The target was a DUF2190 family protein with the sequence: MAINVSYGKGEHIALIADKKYESGKPVRIGAIAGVAMTTAEQGQKVTIWRNGSYRLPVKETVQAGAIVKLGTDGMLTTGAGKIWGVALQTSASAGATIEVAPVGVAFD

The starting nanobody, numbered sequentially along its chain, was: EVQLVESGGGLVQAGGSLRLSCAASGSISSIDVMGWYRQAPGKQRVVVASIFSNGVEGYSNSVKGRFTISRDNAKNTVYLQMNSLKPEDTAVYYCWLLDSSGRDYWGQGTQVTVSS

All structures and binding outcomes described here were predicted by computation, not measured.

With G102->E, predicted binding came out stronger than for the starting design. The CDR3 glycine had made no steady target contact, whereas glutamate reached target T38, probably extending the interface. Binder framework residues V47 and K64 also gained contacts with target E11 and E99, respectively. This variant became the parent sequence.

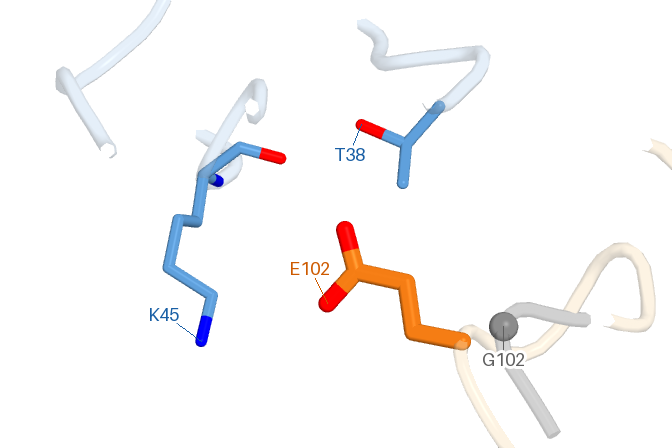
G102->E is shown with target T38 and K45, with the old residue gray, the new one orange and target residues blue. Throughout, dashed lines are the polar contacts of just the one model drawn; the discussion ignores those that don't recur across predictions.

The expected effect of V33->P, S50->P and Y59->F on affinity was detrimental, and the parent sequence was retained. Binder P33 kept target M37 but lost W49, while P50 still touched W49 and F59 preserved the backbone hydrogen bond to target S53. Nearby, binder D32 shifted its hydrogen bond from target T39 to S23, and binder F52 lost target Y54. Two prolines may have distorted the supporting backbone, although neither was tested alone.

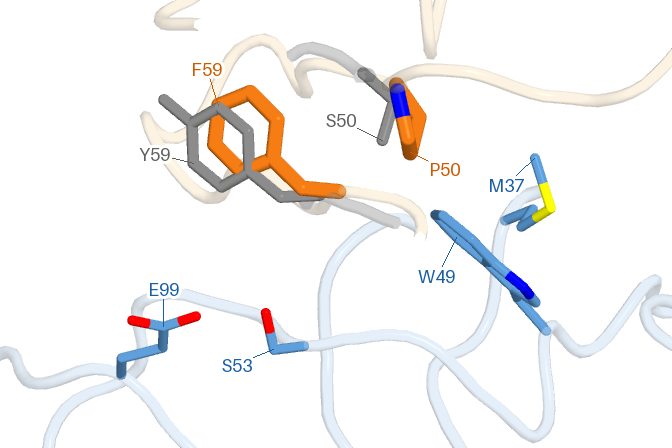
Y59->F and S50->P are shown with target M37, W49, S53 and E99.

The variant carrying F52->M, V56->A and E102->Q was predicted to bind far worse than the parent sequence and was discarded. It could not be placed reliably on the target. In CDR2, F52 had nestled among target G24, V35, M37, W49 and Y54, and V56 against target Y54 and L56. Losing the ring and shortening the valine plausibly underfilled this largely hydrophobic patch, though the change beside target T38 may also have mattered.

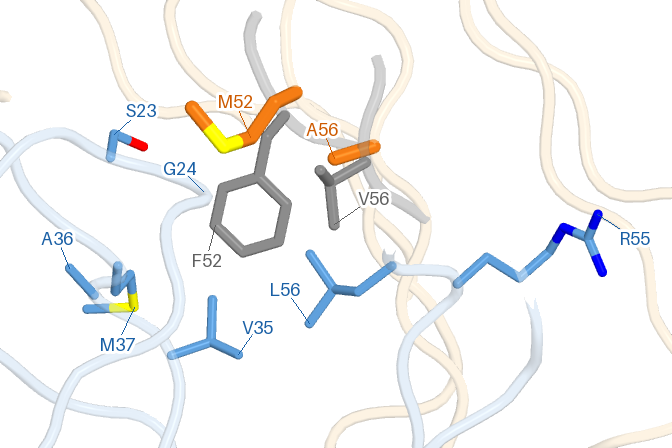
F52->M and V56->A are overlaid on the parent pose near target G24, V35, M37 and L56.

With S50->V, E57->V and Y59->V, computed binding came out far weaker than for the parent sequence, with no dependable pose. Binder S50 had touched target W49, while E57 and Y59 had formed backbone hydrogen bonds with target R55 and S53. Valine can make those bonds too, so side chains probably mattered, perhaps including the glutamate lying against positively charged R55.

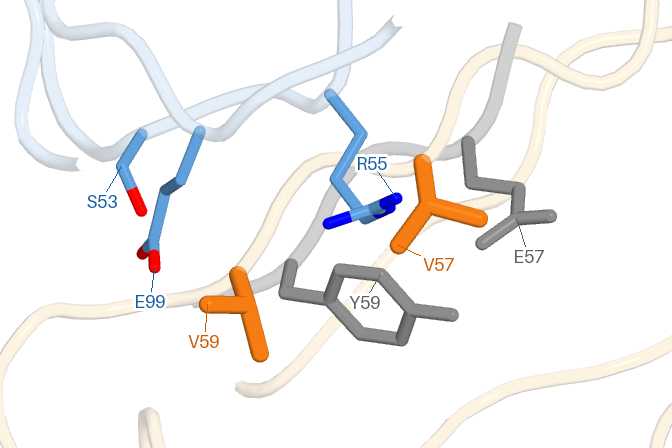
E57->V and Y59->V are shown with target S53, R55 and E99.

The predicted effect of S50->Y on affinity was strongly detrimental. Tyrosine kept serine's contact with target W49 and added packing and a hydrogen bond with target Y54, but the framework contacts with target E11 and E99 disappeared. Accommodating the rigid ring may have shifted the binder, at a cost exceeding the local gain.

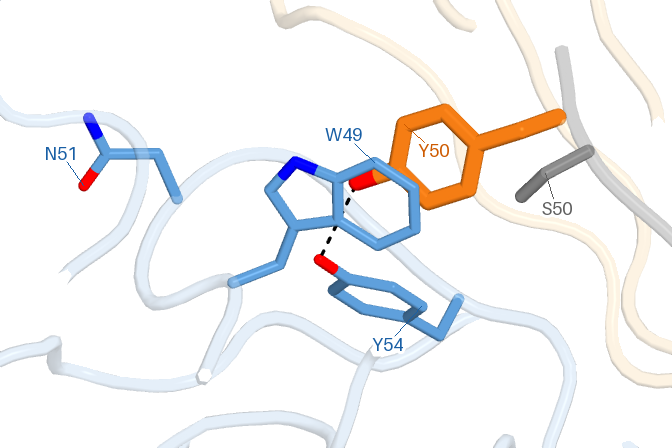
S50->Y is shown with target W49, N51 and Y54.

The D32->L variant was compared with the parent sequence, and its modelled binding was judged far worse. In CDR1, aspartate had touched target S23 and hydrogen-bonded to the backbone of target T39. A leucine side chain cannot form that bond, which may explain why no convincing complex emerged in this background.

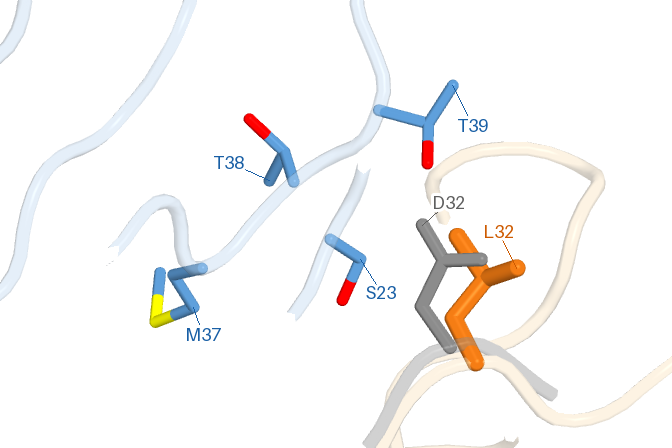
D32->L is overlaid on the parent pose with target S23, M37, T38 and T39.

With N54->G, V56->L and Y59->F, predicted binding was far weaker, and the binder's placement became uncertain. Glycine removed the amide that had hydrogen-bonded to the backbone of target G24, and the longer leucine may have crowded target Y54 and L56. Neither effect could be separated from the loss of the hydroxyl at binder position 59.

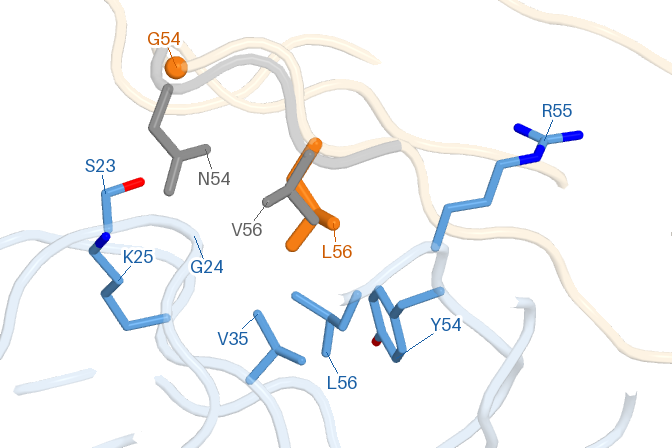
V56->L and N54->G are shown with target G24, Y54, L56 and their neighbours.

The expected effect of F52->G on affinity was severely detrimental, and no reliable pose remained. Glycine left nothing to replace the ring that had contacted target G24, V35, M37, W49 and Y54, suggesting that this phenylalanine was a central hydrophobic anchor.

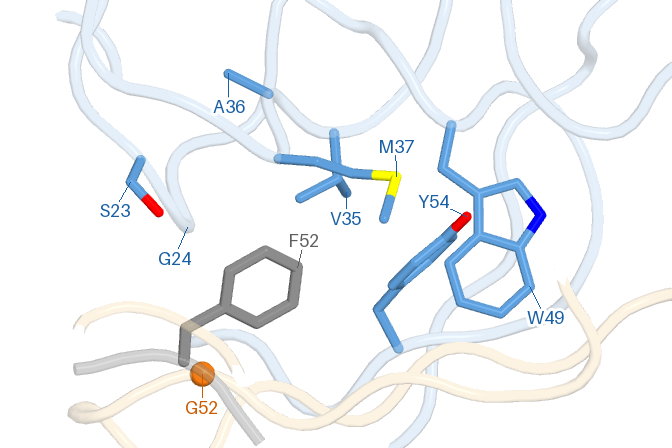
F52->G is shown with target G24, V35, M37, W49 and Y54.

The variant combining D32->L, V56->D and L98->I was predicted to bind far worse than the parent sequence and lacked a well-defined pose. Besides removing the hydrogen-bonding partner of target T39, it placed a charge where valine had met target Y54 and L56, and altered the branching of the CDR3 side chain against target M37. Burying a carboxylate was one likely penalty.

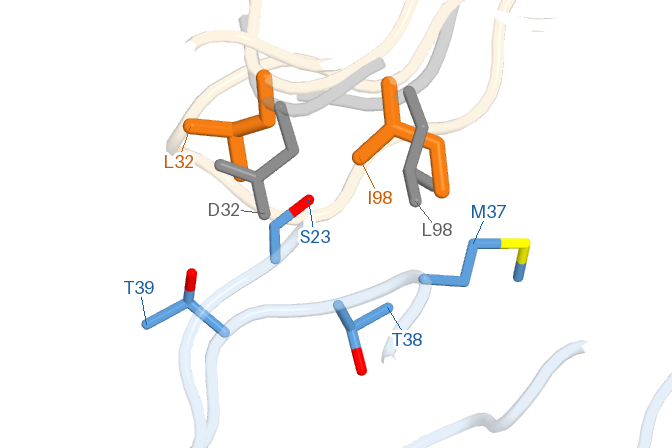
D32->L and L98->I are overlaid on the parent pose with target S23, M37, T38 and T39.

With N54->K, E57->D and L98->F, computed binding came out far weaker, and no trustworthy complex was obtained. The original residues had contacted target G24, R55 and M37, respectively. Lysine lacks asparagine's compact amide, aspartate has less reach than glutamate, and phenylalanine is bulkier than leucine, so any of them could have spoiled the fit.

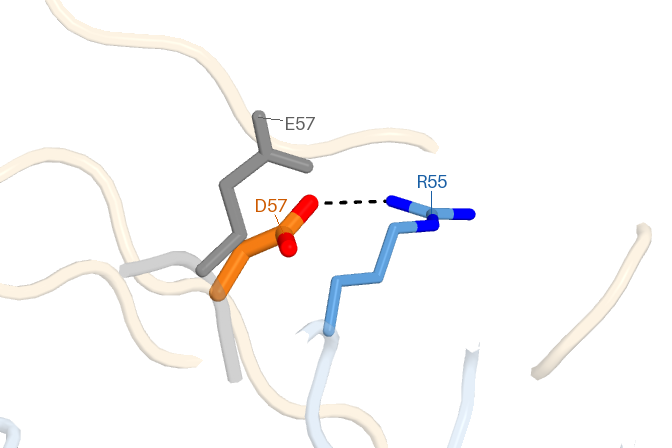
E57->D is shown with target R55.

The predicted effect of S50->D on affinity was strongly detrimental, leaving the binder without a clear position. Where neutral serine had rested against target W49, aspartate would probably have had to shed water beside an aromatic surface offering little compensation for its negative charge.

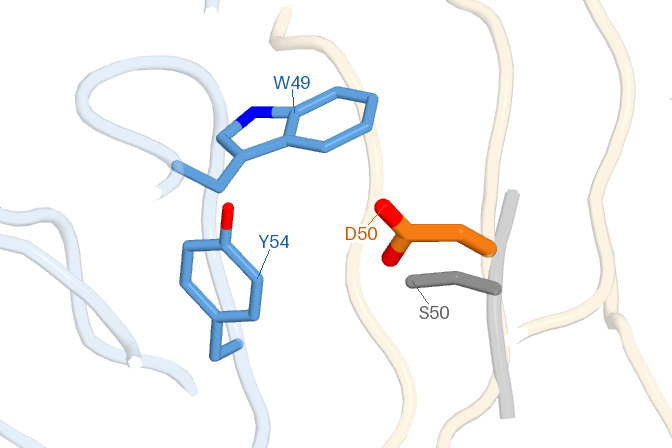
S50->D is shown with target W49 and Y54.

The variant carrying D32->L, S50->R and D104->E was compared with the parent sequence, and its modelled binding was judged better. Binder R50 kept the contact with target W49 and added packing and a hydrogen bond with target Y54. Binder L32 retained target S23 without the bond to T39, E104 made no steady contact, like the aspartate before it, and K64 lost target E99. Because D32->L alone had been harmful, its companions apparently offset or altered its effect. Arginine was the likelier contributor, since its flexible, cationic side chain suits aromatic surfaces. It was not tested alone, however, and tyrosine had made the same contacts while faring poorly. All three mutations were carried into the new parent sequence.

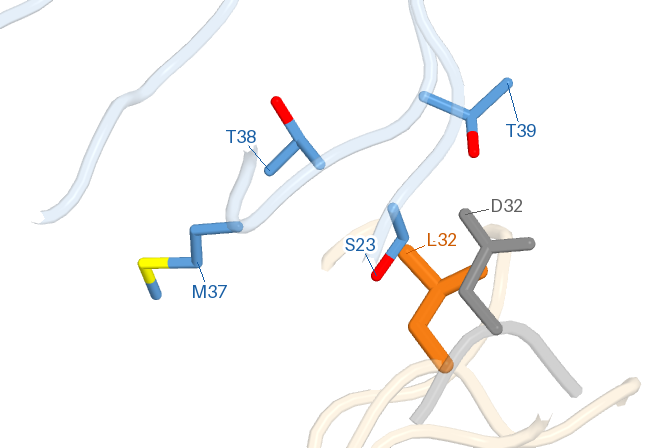
D32->L is shown with target S23, M37, T38 and T39.

With R50->M, N54->Y and E57->D, predicted binding came out far weaker than for this new parent sequence, and the pose was unresolved. Three polar interactions were put at risk together: the hydrogen bonds from binder R50 to target Y54 and from binder N54 to target G24, and the salt bridge between binder E57 and target R55.

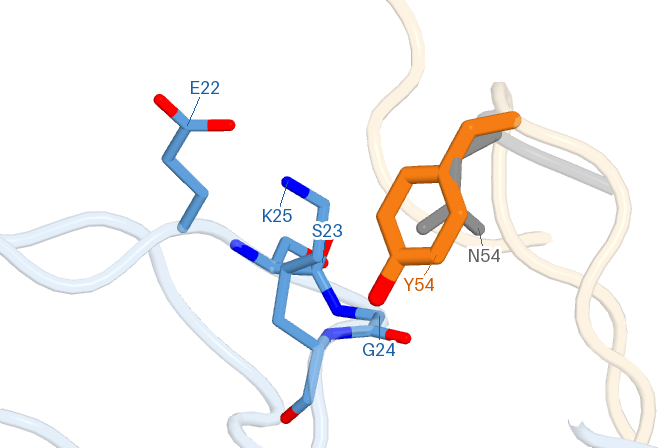
N54->Y is overlaid on the parent pose with target E22, S23, G24 and K25.

The expected effect of L32->G, V56->F and E102->Q on affinity was highly detrimental, with no credible placement. Glycine removed the side chain touching target S23, and glutamine neutralized the one beside target T38. Phenylalanine may have been too large for valine's space against target Y54 and L56, but the individual costs were unknown.

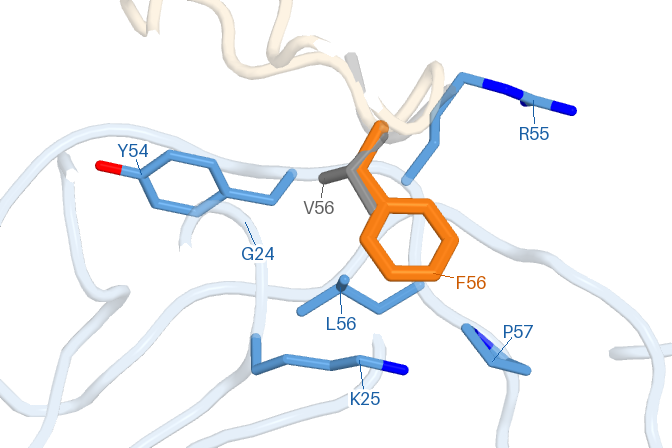
V56->F is shown with target G24, Y54, L56 and their neighbours.

The Y59->Q variant was predicted to bind far worse than the parent sequence. Glutamine kept the backbone hydrogen bond to target S53 and added a hydrogen bond to target E99, but lost tyrosine's packing against target R55. The new polar contact was apparently a poor substitute for an aromatic ring beside arginine.

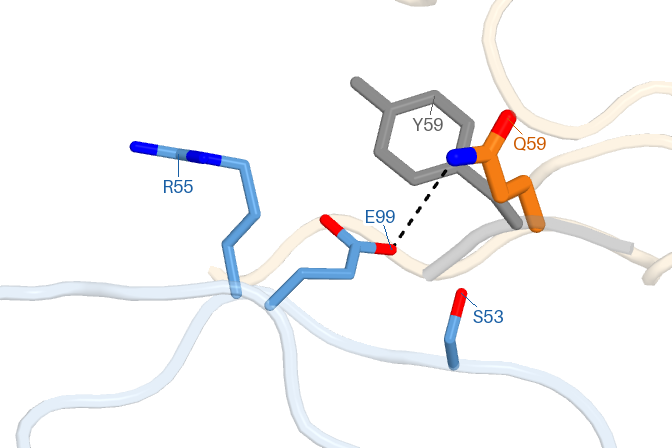
Y59->Q is shown with target S53, R55 and E99.

With V56->P, computed binding came out far weaker. Proline kept target L56 but exchanged target Y54 for G24. Binder N54 moved its hydrogen bond from the backbone of target G24 to that of S23, binder L32 lost S23, and binder F52 gained target M37. Proline's constrained backbone had probably rearranged CDR2.

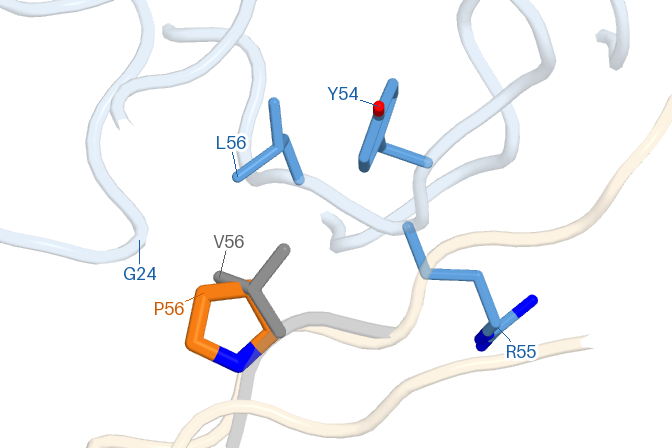
V56->P is shown with target G24, Y54, R55 and L56.

The predicted effect of F52->Y on affinity was strongly detrimental. The ring still met target G24 and V35 but lost S23, W49 and Y54, while binder L32 and V33 lost target S23 and W49, respectively. The site seemed too snug or too nonpolar for an added hydroxyl.

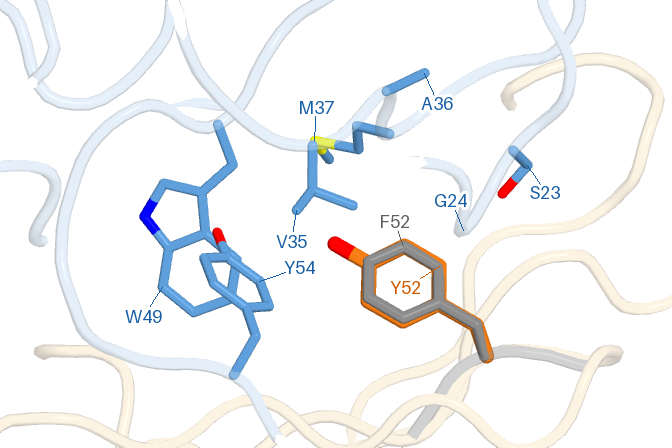
F52->Y is shown with target S23, G24, V35, W49 and Y54.

The best design overall carried D32->L, S50->R, G102->E and D104->E. It was predicted to bind far better than the starting nanobody, with moderate confidence in the modelled interface.

Its sequence was: EVQLVESGGGLVQAGGSLRLSCAASGSISSILVMGWYRQAPGKQRVVVARIFSNGVEGYSNSVKGRFTISRDNAKNTVYLQMNSLKPEDTAVYYCWLLDSSEREYWGQGTQVTVSS

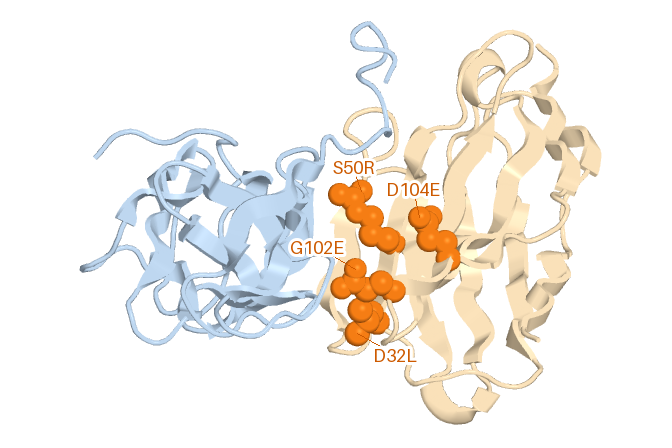
The final complex is shown with the target pale blue, the binder pale orange and the mutated side chains as orange spheres.

Taken together, the predictions favored an interface built on CDR2, with phenylalanine at binder position 52 against target V35, W49 and Y54, and a compact valine at 56 against target Y54 and L56. Around this core they favored tyrosine at 59 beside target R55 and, on the evidence of combined mutations only, asparagine at 54 for the target G24 backbone, glutamate at 57 for target R55, and arginine at 50 for the target's aromatic rings. In CDR3, hydrophobic W96 and L98 covered target M37, and glutamate at 102 usefully reached target T38. Leucine at 32 was favored only alongside R50 and E104. The predictions argued against aspartate or tyrosine at 50, removing or hydroxylating the ring at 52, proline at 56 and glutamine at 59, even where such changes created new hydrogen bonds.